The target is peptide deformylase from Bacillota.

Target sequence: MALLKVREIGDPVLRTKAKEIDEVNKKTNELIDNMFETMYAEDGVGLAAPQIGMLKRIAVVDIREGNKVILINPEIIEKEGKAIMEEGCLSIPGETGDVIRAEKIKVKSLNRKGKEVTFLAEGFEARAIQHEIDHLDGILFVDKIIKIAE

Starting minibinder sequence: SELERKRREVRRVYRIFRRANDKLYDAYERRDPRRIRRVVRDYRRRFRRFRRALRRSFGYYFYAR

Backbone model:
């Protein structure tokens, strides 16, 4: 198990589109394990590989509801509903903002065995997944902050 | 179990927050500034409660990823 350095805004890696991986192997799964451990150590609910300096389409999410989400070459294939929620990011310390995301999503991804799976997510988990998939495209939540009149 | 109790509490607080969220999104879409002002305060209060529930139950700082 190894803790990885979380890259912060200003690092070009966070703005570069990650590449799909060709196969899921032992090194892939070791990276995923290290990403979960890094995410937990940083008290986060999600982490994308570009945030630890690796331009691979891999991300992890765990909102502590008993289900760990692994995203490998993920694609959101359906979206339903909209919700506003304040977001933050380990790579942008001290910044928060309200972001609109789909309330429910259907996600296609590879699993740890390299097999294609499709699953549904909703609410906070769906939000975290959308946030992490954005990282794989070099998109940060600060790009999507909305202004709410007060 | 203790973990299951914590999960149930977080889900309960999230559901309450979600109602406030729906009202805020509706007000935002209608561009109704009086309704936005009324509902945004409740939304932020319930978001803070949800964030605190996560931290208290699972010991982490809340920011969506």
């Amino acid at each position: 198990m190894a803790l990885l350095k979380v890259r912060e805004i200003g690092d070009p890696v966070l703005r570069t589109k990650a590449k799909e991986i060709d196969e899921v192997n032992k090194k892939t799964n070791e990276l995923i394990d290290n990403m979960f451990e890094t995410m937990y150590a940083e008290d986060g609910v999600g982490l994308a590989a570009p945030q630890i300096g690796m331009l691979k389409r891999i991300a992890v999410v765990d909102i502590r509801e008993g289900n760990k989400v692994i995203l490998i070459n993920p694609e959101i294939i359906e979206k339903e509903g909209k919700a506003i929620m304040e977001e933050g990011c380990l790579s942008i310390p001290g910044e928060t903002g309200d972001v609109i995301r789909a309330e429910k999503i259907k996600v296609k991804s590879l699993n740890r065995k390299g097999k294609e799976v499709t699953f549904l997510a909703e609410g906070f988990e769906a939000r975290a997944i959308q946030h992490e998939i954005d990282h794989l495209d070099g998109i940060l939540f600060v790009d999507k902050i909305i202004k709410i009149a007060e | 179990s203790e973990l299951e109790r914590k999960r149930r509490e977080v889900r309960r607080v999230y559901r309450i927050f979600r109602r406030a969220n729906d009202k805020l999104y509706d007000a935002y879409e209608r561009r109704d500034p009086r309704r936005i002002r009324r509902v945004v305060r409740d939304y932020r209060r319930r978001f803070r409660r949800f964030r605190r529930a996560l931290r208290r139950s699972f010991g982490y700082y809340f920011y969506a990823r």

All structures and binding outcomes described here are computed predictions, not laboratory measurements.

## Round 1

What happens when the starting binder takes Y25F, R44H, F58L and Y63L?

Predicted binding is much weaker. Originally, binder Y25 rests against target K82, I84 and I100, binder R44 pairs with target D98, and binder F58 and Y63 meet target R64 and the region around target G88, respectively. The variant cannot be placed reliably, and no single mutation can be blamed.

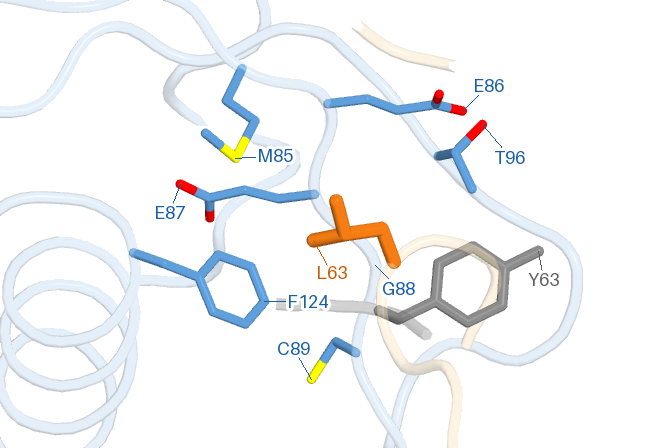
Y63L near target E87, G88 and T96, with the old side chain gray, the new one orange and target residues blue. Dashes in these pictures mark polar contacts in a single prediction; the text counts only contacts that most of the models share.

## Round 2

How does the starting design respond to Y14F, V40G, R44K and Y63R?

Predicted affinity falls sharply, leaving no trustworthy pose. Lysine keeps the charge that faced target D98, but glycine removes the side chain that met target I148 and may loosen the helix. The tyrosines beside target G123 and G88 also change, so the cause is unresolved.

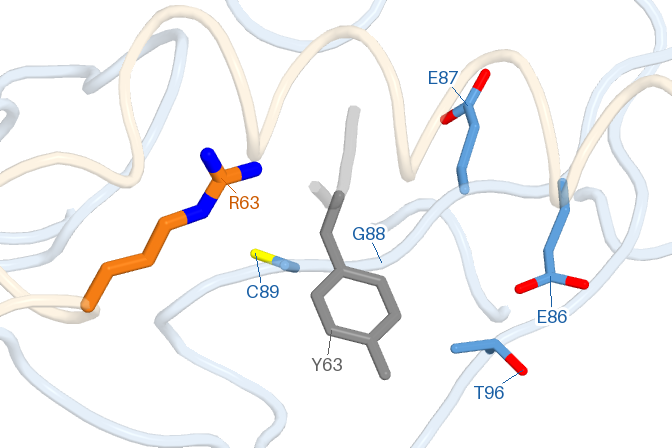
Y63R, overlaid on the earlier pose, near target E87, G88 and T96.

## Round 3

What do F47Y and F58E do together?

They are expected to hurt badly. Binder F47 lay against target M85 and E86, and binder F58 against target R64. Both mutations add polarity, which may disturb that packing, though the new contacts are too uncertain to read.

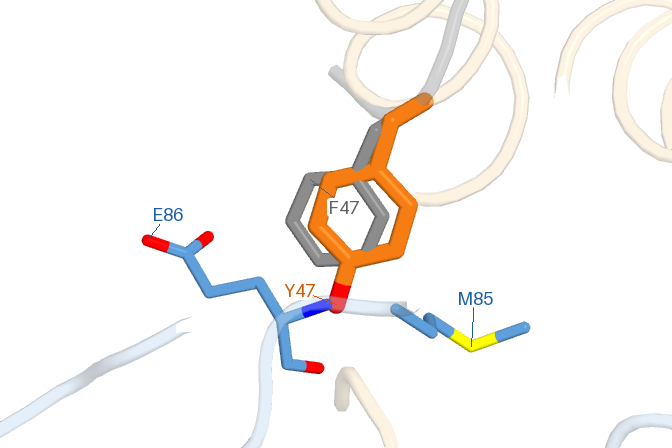
F47Y beside target M85 and E86.

## Round 4

How does F47D fare alone?

The predicted effect is strongly negative, with no dependable placement. A broad ring on target M85 and E86 gives way to a short acid that the glutamate could repel. This site probably prefers a nonpolar side chain, which also fits round 3.

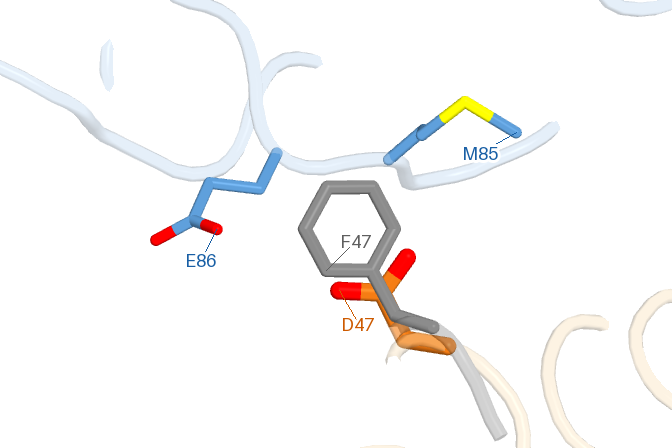
F47D beside target M85 and E86.

## Round 5

Which way do F50L and R51Q move the prediction?

Predicted binding is weaker. Binder F50 leaned on target F124, while binder R51 only grazed target E86. Neither replacement keeps a steady contact, and binder R11 loses its salt bridge to target E65. Leucine may be too small to reach the target's ring, although it is not tested alone.

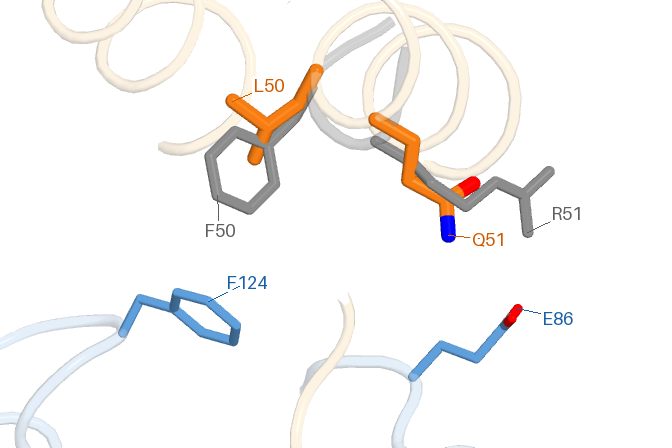
F50L and R51Q with target E86 and F124.

## Round 6

What follows from Y25K by itself?

It is computed to be highly unfavorable. The binder's tyrosine covered target K82, I84 and I100. No reliable pose emerges, but lysine plausibly covers the isoleucines poorly while bringing a positive charge near the target's own lysine.

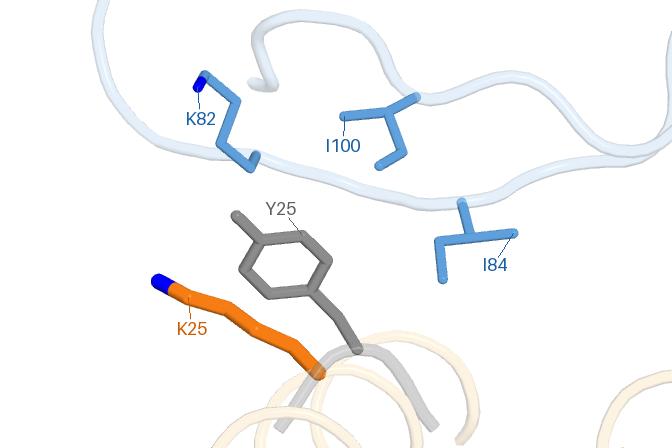
Y25K, overlaid on the earlier pose, with target K82, I84 and I100.

## Round 7

Are Y28F and V40N expected to help or hurt?

The pair is expected to hurt. Binder Y28 sat against target I84, I100 and I146, and binder V40 against target I148. Either the lost hydroxyl or a polar amide beside isoleucine could be responsible, and the uncertain pose cannot distinguish them.

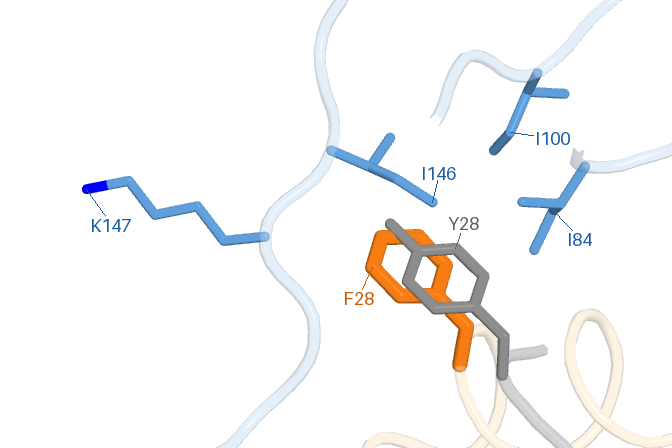
Y28F among target I84, I100, I146 and K147.

## Round 8

What if R11Y accompanies Y25K?

Predicted affinity falls far below that of the starting design, and the binder's position is unclear. Besides repeating the mutation from round 6, this removes the charge that paired binder R11 with target E65. Since Y25K alone is already costly, the share due to R11Y is unknown.

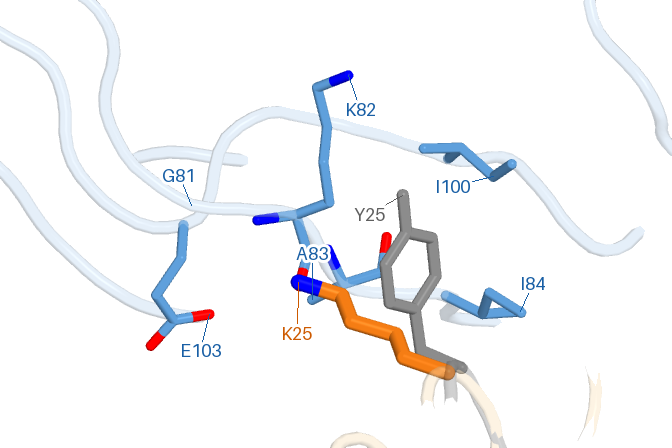
Y25K, overlaid on the earlier pose, near target K82, I84, I100 and E103.

## Round 9

What comes of combining R18E, Y28Q, V40I and A64L?

Predicted binding is far weaker, with no credible pose. R18E reverses the charge facing target E103, and Y28Q takes a ring off the target's isoleucines. V40I adds bulk by target I148, as does A64L where alanine only brushed target V45 and H131. Any of these could contribute.

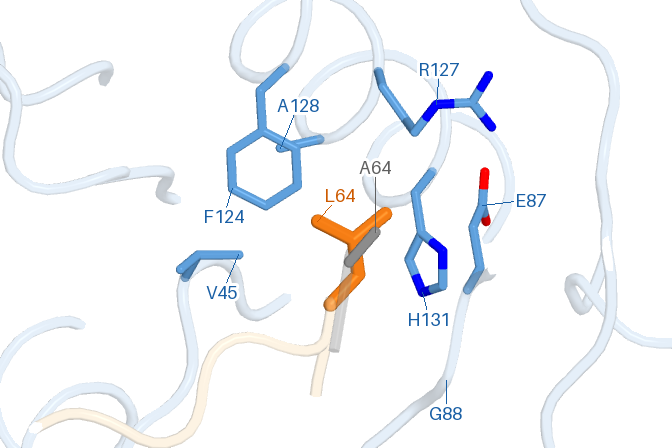
A64L near target V45, G88 and H131.

## Round 10

How do R7K and R44N affect the design?

Their predicted effect is very negative. Binder R7 touched target E65, and binder R44 formed a salt bridge with target D98. Lysine preserves charge and asparagine does not, so the lost bridge is a reasonable suspect, but there is no firm pose to check.

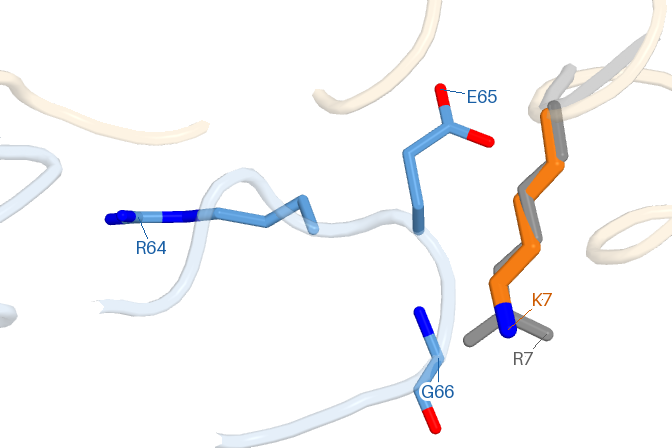
R7K, overlaid on the earlier pose, beside target R64, E65 and G66.

## Round 11

What does L54H do in the binder's second helix?

Predicted affinity rises greatly, making this the best design so far. Leucine contacted target F124. Histidine keeps that contact while also touching and hydrogen bonding to target E65, so a polar ring seems to suit this border between aromatic and charged surface. Elsewhere, binder Y14, I36 and F58 gain packing, while binder Y60 loses its bond to the backbone of target I63.

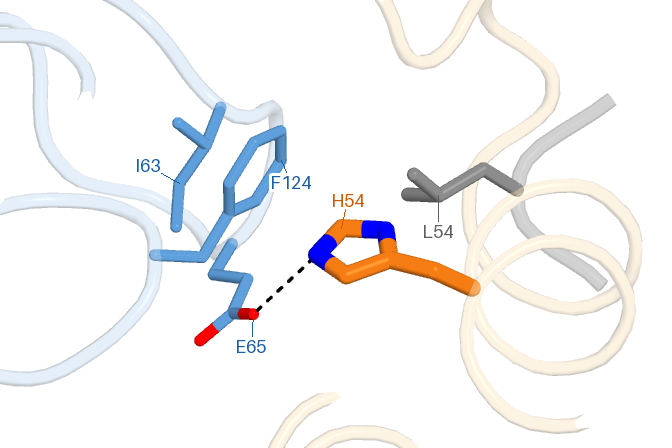
L54H with target I63, E65 and F124.

## Round 12

With L54H carried forward, what is the effect of Y14F?

The mutation is computed to be very unfavorable and is dropped. In the first helix, binder Y14 hydrogen bonded to target E103 and touched target G123. Phenylalanine lies against target G123 and F124 but cannot form that bond, and binder R18 also loses packing against target E103. The hydroxyl appears important, perhaps as a polar anchor for the ring.

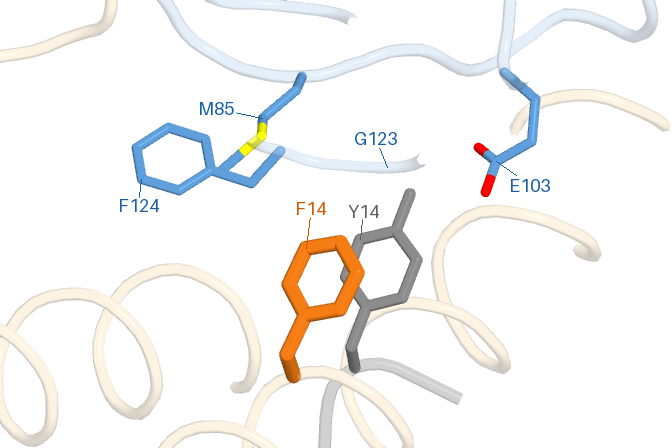
Y14F near target E103, G123 and F124.

## Round 13

How do N21S and F50W fare on the L54H design?

Predicted binding is stronger, and both are kept. Serine retains asparagine's hydrogen bond to the backbone of target I84 with less packing, while tryptophan offers target F124 a larger ring. Binder V40 and R44 gain contact with target E150. Binder Y14 trades target E103 for M85, so that particular hydrogen bond seems dispensable here. Neither mutation can be credited alone.

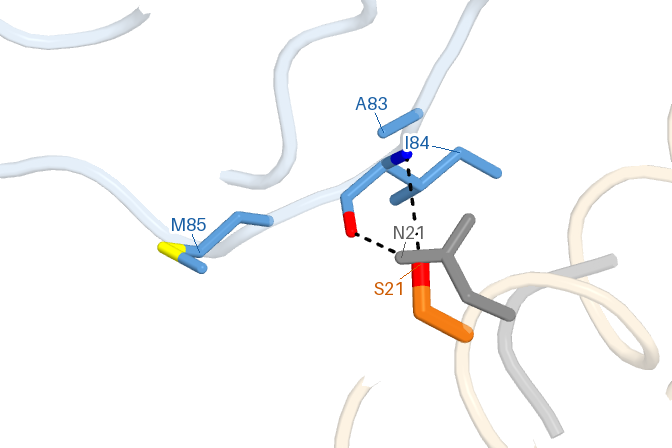
N21S beside target A83, I84 and M85.

## Round 14

What do R18H and Y43K do to the best design so far?

They are expected to hurt severely, and the binder finds no convincing position. Binder R18 paired with target E103, while binder Y43 lay on target I84 and hydrogen bonded to target D98 and the backbone of target E86. Mostly neutral histidine and flexible lysine probably cannot reproduce those interactions.

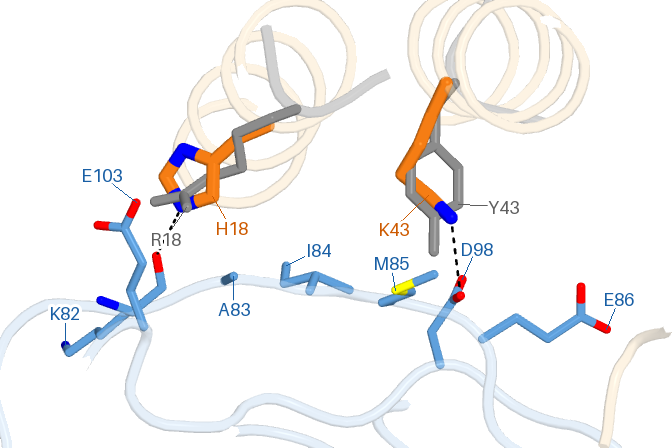
Y43K and R18H with target I84, E86, D98 and E103.

## Round 15

What results from V40N, Y43W, H54Y and F62K?

Predicted affinity falls, so the set is discarded. The pose shifts, and binder W43 bonds to the backbone of target I84 in place of tyrosine's bonds to target E86 and D98. Binder N40 meets target I148 instead of E150, and binder R44 loses its bridge to target E150. Binder Y54 keeps the bond that histidine had by now made with the backbone of target I63, and binder K62 gains contact with target D43 and L90. The losses may outweigh the gains.

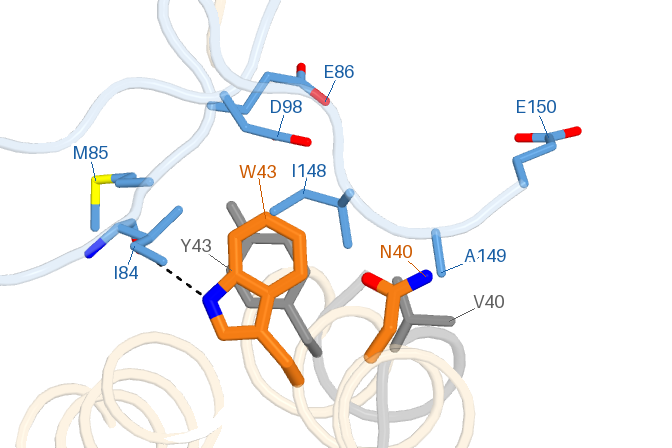
Y43W and V40N near target I84, D98, I148 and E150.

## Round 16

How do I36V, S57Y, F58L and F62D change the best design so far?

The predicted effect is positive, and all four are kept. Binder positions 57 and 62 previously lacked stable contacts. Now binder Y57 rests on target R64 and bonds to its backbone, while binder D62 forms a salt bridge with it, despite sitting near the like charge of target D43. Binder L58 meets target V45 and R64, where phenylalanine met R64 and E65, and binder V36 settles against target A149. Surrounding the arginine may explain the gain, though no mutation is isolated.

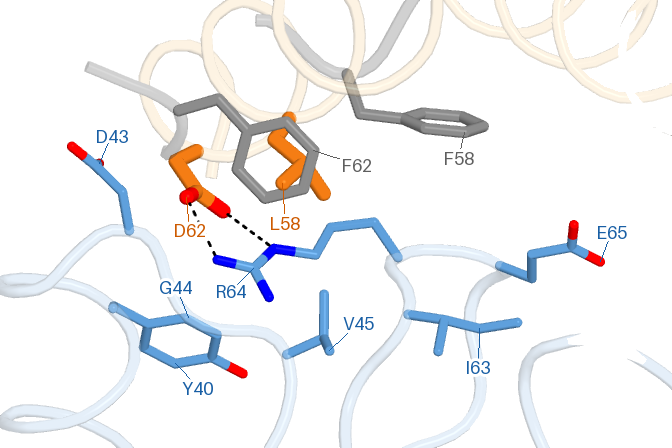
F58L and F62D with target D43, V45, R64 and E65.

## The resulting design

The best design overall carries N21S, I36V, F50W, L54H, S57Y, F58L and F62D. Its predicted binding is far stronger than at the start, and its interface is modelled with confidence.

Final sequence: SELERKRREVRRVYRIFRRASDKLYDAYERRDPRRVRRVVRDYRRRFRRWRRAHRRYLGYYDYAR

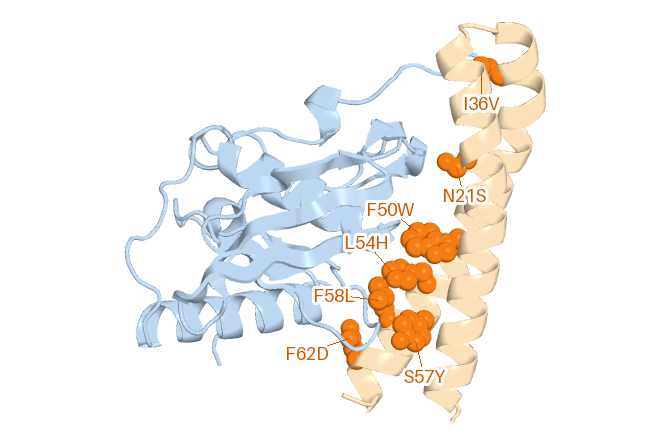
The whole final complex, with the target pale blue, the binder pale orange and side chains that differ from the start as orange spheres.

## What this target wants

The predictions favor aromatic side chains over the target's nonpolar surface: binder Y25 and Y28 on target I84 and I100, binder F47 on target M85, and binder W50 on target F124. They also favor rings with polar groups at binder Y14, Y43 and H54. Histidine at 54 is the only gain traced to a single mutation, although its hydrogen bonds do not survive into the final model.

Around this core, the favored design pairs binder R11, R18 and R44 with target E65, E103 and D98, respectively, and gathers binder Y57, L58 and D62 around target R64. Evidence for these comes only from combined mutations.

The predictions argue most directly against lysine at binder position 25, aspartate at 47 and removing the hydroxyl at 14. More tentatively, they discourage giving up the binder's salt-bridging arginines or replacing its tyrosines at 28 and 43.